A lone arginine on a loop stood out in an otherwise helical site, largely hydrophobic with charged margins, on a CBS domain-containing protein from Candidatus Naiadarchaeales. An 82-residue minibinder lay against this site, chiefly through its third and fourth helices. Every structure here was computed, and every outcome reflects a predicted interface rather than a measured affinity.

Target sequence: MDIKSKIPVQDAMTSRVITASPDATLEDIAKLMLKHDIGGVVIEKKGEPLGIVTEKDFTNVISKGKNPLAVKAGDAMSSPLITIDPEQSILDAARLMTKKKVRKLPVKSKGKLIGIITAEDIVRVAPKEIELLLELASIKAQDVMESAGVPEEFAEKGSEGECEICGNYSDYLYHLEDGTYVCGECRETEEGKEEEEEL

Starting binder: QLDIFSKLSKDQQKKVLKEAIKELKEQVDDEDIQDFLNFFGEVIDEDYDLELIVYLLIKFFPLFSPEQIEIFEEEIKEAANQ

Predicted structure:
């Protein structure tokens, strides 16, 4: 049984990808970015995605003293294009972004560009996946604590019942060294008896 | 303590969030969660909307013990006094 929930890239991605020709200028790319309110334009030729132009690429061009109005997307783009499959998890996407030092991943299925996932997309949806992973980890920790007889405040349940010394019901039993389960009042009494030998 | 956090400068907010992520990494063994936390630490240094990262940390607070929450609150207060 698969006990880990994985949010797939296709559920977090933007499915409409804006593309341009490698012969487009960075001026043309900037206009697309403004028109569509996006930070990345995929560069395609004959249906083949070749690379991506991002805002970082404009900074690179300018830092080299080049005029973006004259630079072609094919010369400025980040290549080779780093892509991810839509059925991979957002965790796989985050790992790939870290490894390749990119923040945008075009999504490709069967050779076809179908979307783009960004670091912001991952941050937006990751809390749900992490919450599920933490719940699974807490369940395993609970099982270990219950087998060791740890008090309820460290285990989520299994501590309530009748005190073996007084017989009173307690919603929190403590496990003594002799193996008995006792309420808080009886536990304090047993600890006091152990201290009496010195008086 | 969220009110105090919102009054911090952006640099102070980033520092507090990075420290909170570091403490979360010390509390959790899960490799997948570790990789998410490393990723968030990298994103914080970039000019993303920190509200999303604050939202993520709020979701994690119920998973910490009261003692761990007190430690985190103290770090926010210390950052606010700098």

Edits always refer to the binder, and each mutant was built on the running best.

## Mutant 1: D32W+F36K

Binder D32 formed salt bridges with target K4 and R95 and touched L91, while F36 lay among target I90, L91, A126, E129 and I130. Predicted engagement of the target waned sharply, with no reliable pose. Losing the salt bridges and putting a charge into a mostly nonpolar patch could each have contributed.

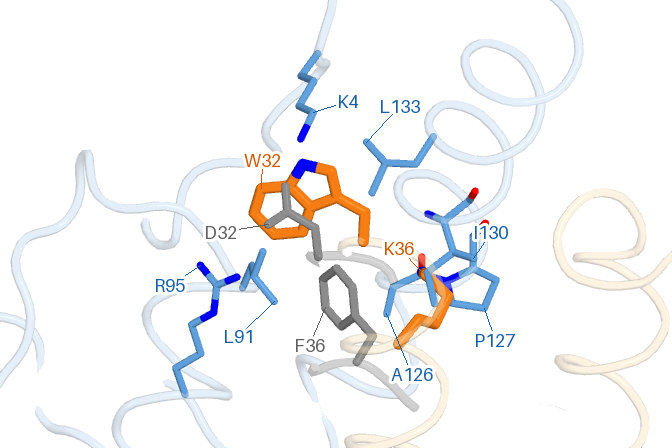
D32W+F36K is overlaid on the earlier pose near target K4, L91, R95 and I130, with old side chains gray, new ones orange and target residues blue. The close-ups each come from a single predicted structure, whose polar contacts are dashed; a bond that most other predictions lack is treated as absent in the text.

## Mutant 2: F39W+E42Y

Binder F39 rested on target A94, M97, A119 and I122; E42 hydrogen-bonded to target T98 and paired with R103. Per the model, these edits probably impaired recognition. W39 additionally reached target V123, and Y42 met M97, T98, K101 and the V102 backbone. However, the pose shifted and binder F40 left target V123 and A126, suggesting that the larger rings displaced existing packing.

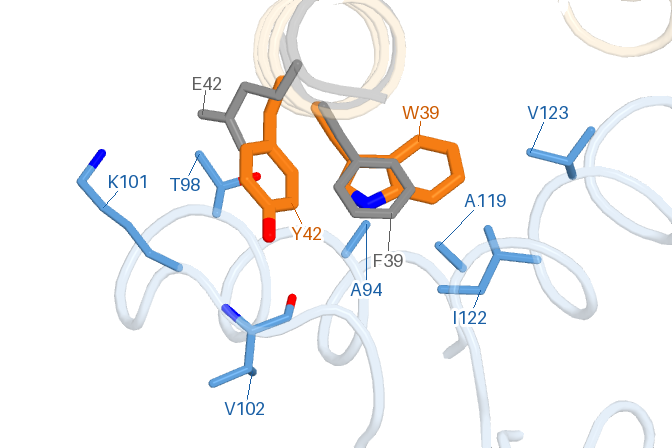
F39W+E42Y is shown with target A94, T98, K101, V102 and V123.

## Mutant 3: D35Q+F36R+E46D

Binder D35 and E46 paired with target R95 and R103, respectively, and F36 occupied the patch around target L91 and I130. The predicted binding verdict was strongly unfavorable, and the binder could not be placed with confidence. Arginine probably suited the patch poorly, although neutralizing one acid and shortening another may also have mattered.

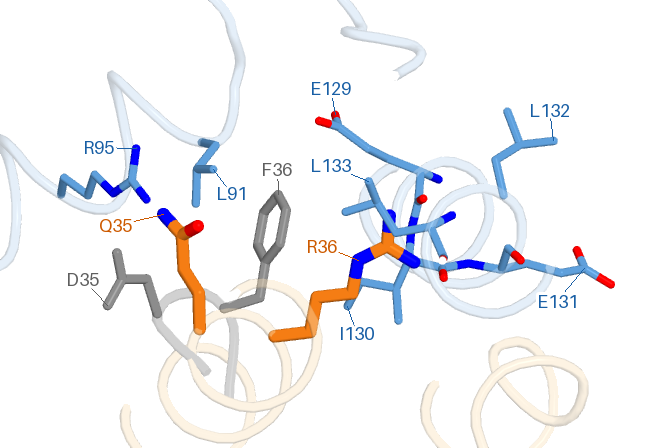
D35Q and F36R are overlaid on the earlier pose beside target L91, R95, E129 and I130.

## Mutant 4: F36E+I53Q

Binder F36 sat in the same patch, whereas I53 had no stable target contact. Set against the running best, this variant was predicted to be a far weaker binder and lacked a credible pose. A carboxylate among nonpolar groups and beside target E129 was a likely cause, though Q53 might have disturbed the binder's own packing.

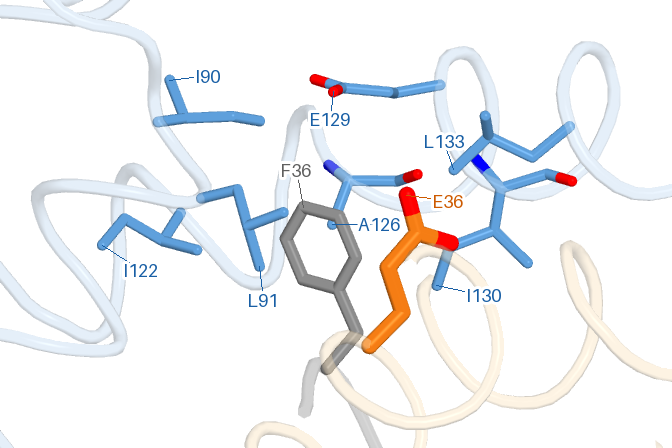
F36E is overlaid on the earlier pose among target I90, L91, E129 and I130.

## Mutant 5: N38D+S65G

Neither binder N38, in the third helix, nor S65, in a loop, consistently touched the target. Modelled engagement intensified, and this mutant became the running best. The new residues also stayed clear of the target, and binder Y55 lost its packing on target P127, so the contacts did not explain the gain.

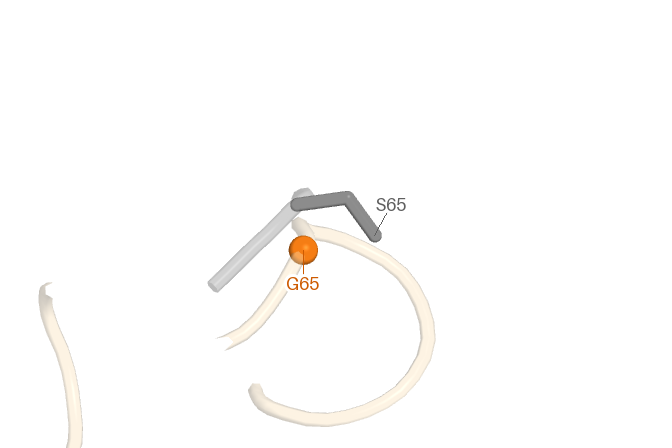
S65G is shown with the old binder laid onto the new pose and no target residue near enough to draw.

## Mutant 6: F39Y+F60I+E75M

Binder F39 lay on target A94, M97, A119 and I122, while F60 by now had no persistent contact, nor did E75 in the fifth helix. Per the model, the combination probably enhanced recognition, and all three edits were carried forward. Y39 kept the same partners, I60 packed against target P127, and M75 remained off the interface. Added nonpolar packing on the proline may have helped, but no edit was tested alone.

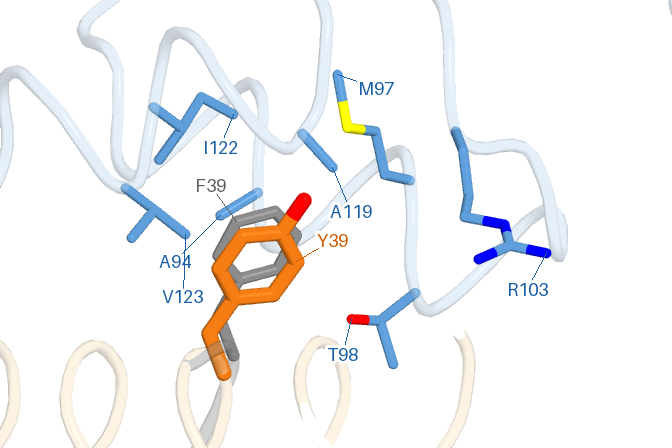
F39Y is shown against target A94, M97, A119 and I122.

## Mutant 7: L63A+F64Y

In the fourth helix, binder L63 touched target P127, I130 and E131, and F64 touched I130 and L134. The computed verdict on binding was strongly unfavorable, with no dependable pose. Shortening the leucine and adding a hydroxyl to the ring plausibly spoiled the nonpolar cover over this target helix.

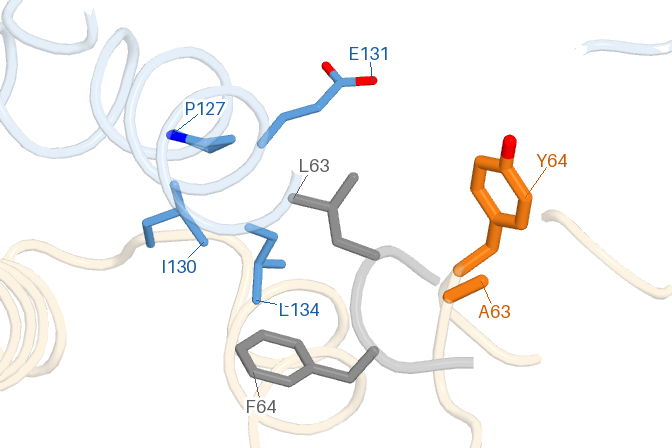
L63A+F64Y is overlaid on the earlier pose beside target P127, I130, E131 and L134.

## Mutant 8: E19K+V43L

Binder E19, in the second helix, made no steady contact, and V43 packed on target V123. The variant was predicted to bind more strongly than the running best and replaced it. K19 stayed off the interface, and L43 only grazed target A119 and V123. Binder Y48 gained packing on target R103 and A119 and a hydrogen bond to the E120 backbone, while binder Y39 left A119 and Y55 left R124. Any benefit therefore seemed indirect, perhaps arising from the reseated Y48.

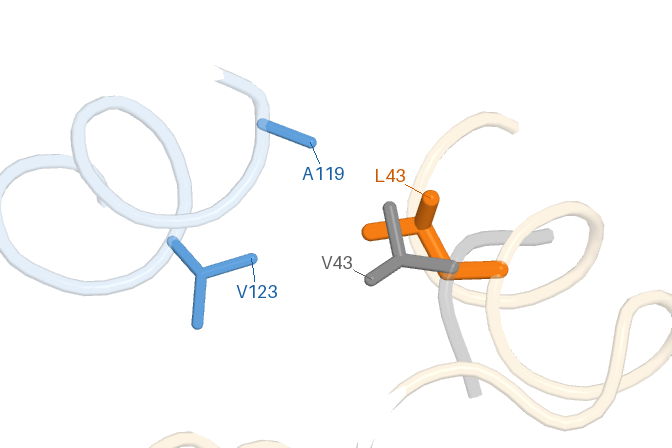
V43L is shown beside target A119 and V123.

## Mutant 9: D32F+I33T+F36A

Binder D32 paired with target R95 and touched L91 and L133, I33 covered I130, L133 and L134, and F36 filled the adjacent patch. Predicted engagement fell steeply, and no convincing pose emerged. The edits removed an acid and much nonpolar bulk together, so their effects could not be separated.

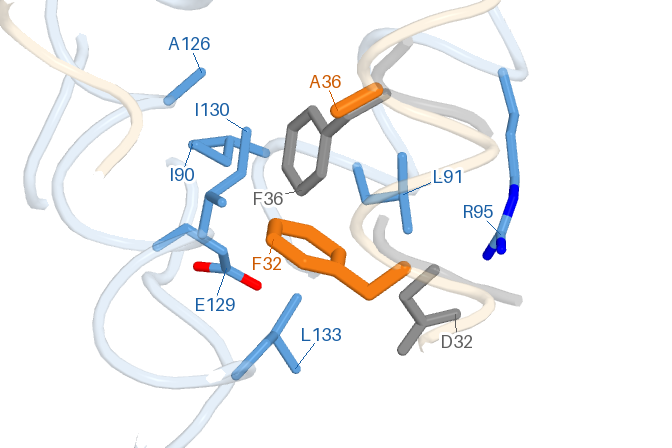
D32F and F36A are overlaid on the earlier pose near target L91, R95, I130 and L133.

## Mutant 10: F36T+L43Y

Binder F36 spanned target I90, L91, A126, E129, I130 and L133, while L43 brushed A119 and V123. The model indicated severely impaired recognition and gave no trustworthy placement. Threonine was probably too small and polar for the patch, and tyrosine may have crowded position 43.

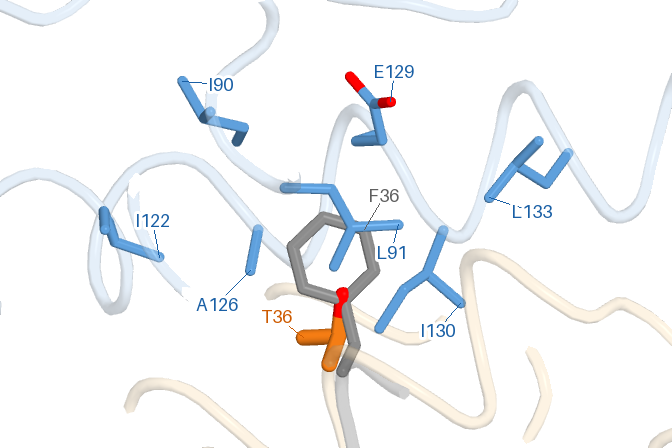
F36T is overlaid on the earlier pose among target I90, L91, A126 and I130.

## Mutant 11: E42A+Y48D

Binder E42 packed on and hydrogen-bonded to target T98. Y48, in a loop, lay against target R103, A119 and E120 and bonded to the E120 backbone. The predicted verdict was about neutral, and the running best was retained. A42 lost contact, as did binder I33 with target I130 and binder L52 with target R124. D48, however, formed a salt bridge with target R103, which may have offset these losses.

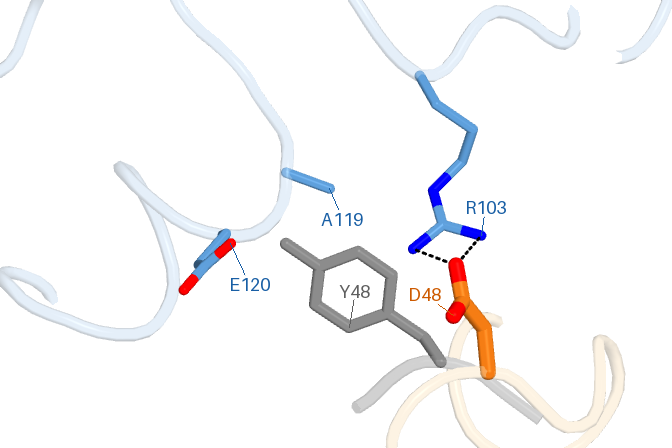
Y48D is shown with target R103, A119 and E120.

## Mutant 12: E26R+Y48D

Binder E26, in the second helix, had no lasting target contact, while Y48 lay against target R103, A119 and E120. This variant was predicted to be a much weaker binder than the running best. The pose shifted, neither new residue held a contact, and binder E46 lost its salt bridge with target R103. The compensation from D48 thus appeared to depend on context, though the contacts left the role of R26 unexplained.

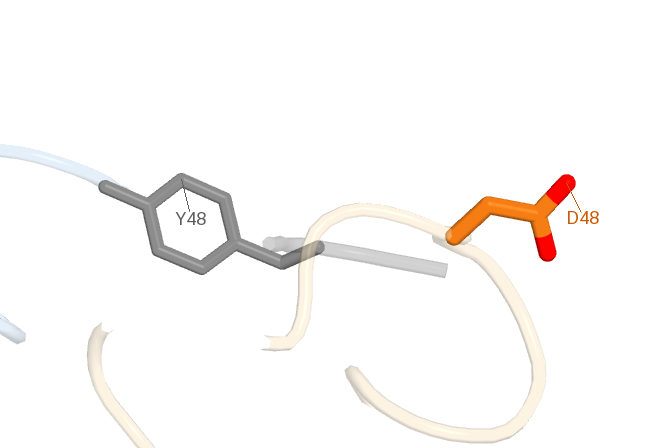
Y48D is shown with the old binder laid onto the new pose and no target residue within drawing range.

## Mutant 13: Y48D+L63G

Binder Y48 had the same partners, and L63 now touched only target E131. Computed engagement dropped greatly, leaving no reliable pose. Since D48 had been tolerated once, glycine may have contributed by removing packing and loosening the fourth helix.

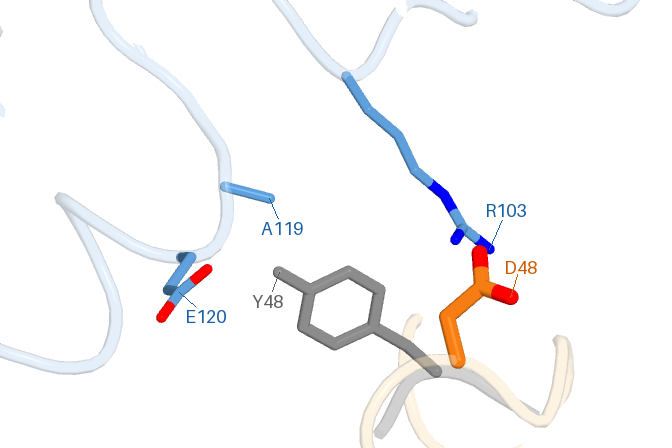
Y48D is overlaid on the earlier pose near target R103, A119 and E120.

## Mutant 14: I33V+F36I+Y48H

Binder I33 and F36 covered the target surface from I90 and L91 across to L134, and Y48 adjoined R103, A119 and E120. Per the model, recognition probably remained about intact; the edits were not carried forward. V33 kept target I130 and L133, I36 kept L91, E129 and I130, and H48 only skimmed E120. Binder Y39 gained target A119 and V123 and E42 regained R103, although F40 lost I130 and L52 lost V123. Smaller hydrophobic residues apparently sufficed at 33 and 36, perhaps helped by this rearrangement.

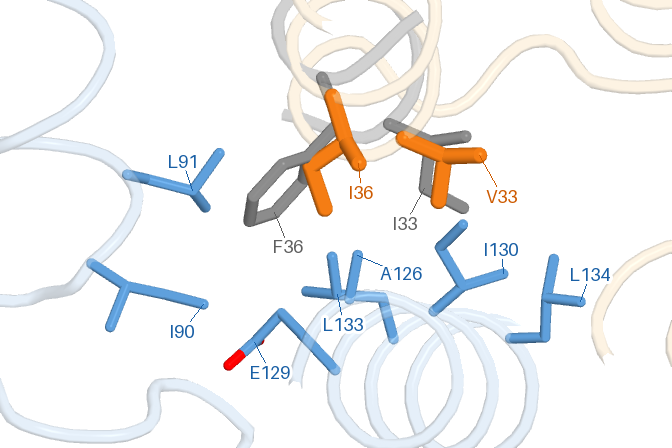
I33V and F36I are shown with target L91, E129, I130 and L133.

## Mutant 15: D32S+K59E

Binder D32 paired with target R95 and touched L91 and L133, and K59 rested on target P127. The modelled binding verdict was strongly unfavorable, without a confident placement. Serine could not retain the salt bridge, and E59 may have been repelled by the glutamates of that target helix.

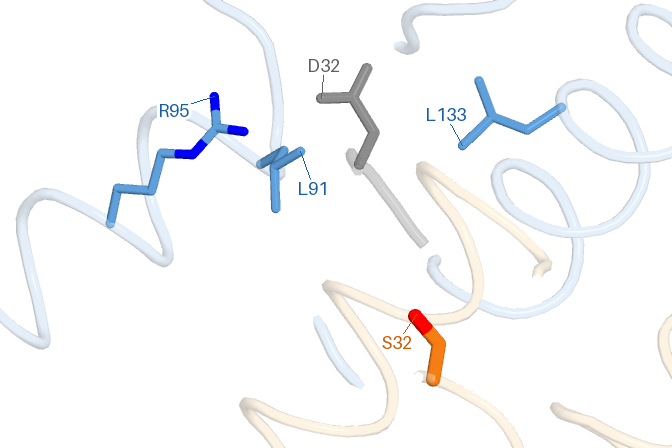
D32S is overlaid on the earlier pose beside target L91, R95 and L133.

## Mutant 16: I33F+Y39A

Binder I33 packed on target I130, L133 and L134, and Y39 on A94, M97 and I122. Relative to the running best, the variant was predicted to bind far more weakly and found no credible pose. Alanine probably left a gap beneath position 39, while phenylalanine may have been too bulky at 33.

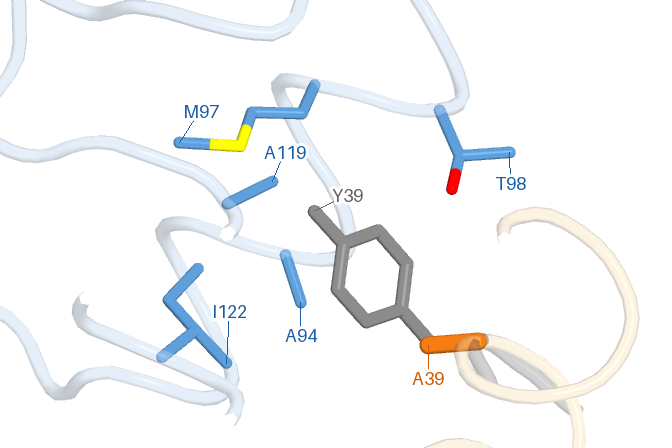
Y39A is overlaid on the earlier pose near target A94, M97 and I122.

## Mutant 17: L43I+E46G

Binder L43 lightly touched target A119 and V123, and E46 formed a salt bridge with target R103. Predicted engagement declined sharply, and no dependable pose remained. Glycine removed the charge pair and may have frayed the third helix, although an effect of I43 could not be excluded.

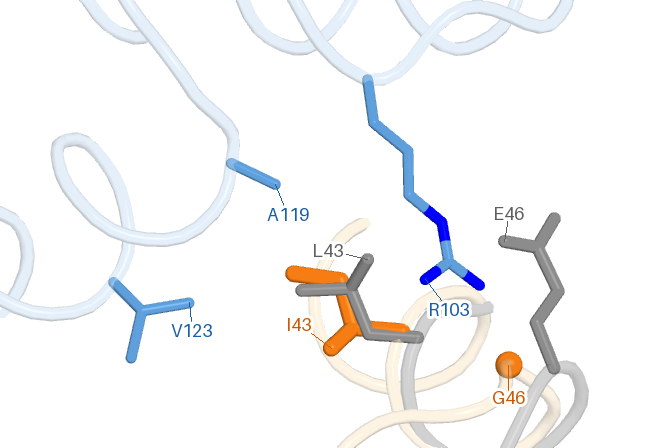
L43I+E46G is overlaid on the earlier pose beside target R103, A119 and V123.

## The final design and its target

The overall best was mutant 8, carrying E19K+N38D+F39Y+V43L+F60I+S65G+E75M. Its interface was modelled with confidence and predicted to be far better than that of the start.

Final binder: QLDIFSKLSKDQQKKVLKKAIKELKEQVDDEDIQDFLDYFGELIDEDYDLELIVYLLIKIFPLFGPEQIEIFEEMIKEAANQ

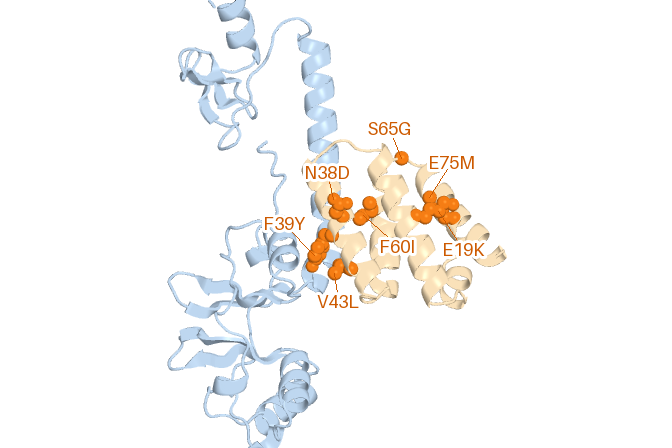
The whole final complex is shown with the target pale blue, the binder pale orange and side chains that differ from the start as orange spheres.

Because edits always came in groups, preferences at single positions remained inferences. The predictions favored a hydrophobic face on the binder's third helix: isoleucine or valine at 33, phenylalanine or isoleucine at 36 against target L91 and I130, and tyrosine or phenylalanine at 39 against target A94, M97 and I122. Binder F40, L52, I53, L56, I60, L63 and F64 extended this cover along the target from V123 to L134. At the margins, the favored designs kept acids at binder 32 and 35 for target R95 and at 46 for target R103. Positions 42 and 48 were more forgiving, although tyrosine at 48 was a safer choice than aspartate.

The predictions argued against charged or small residues at 36, loss of the acid at 32 or 46, truncation at 39 or 63, and larger rings at 39 and 42 together.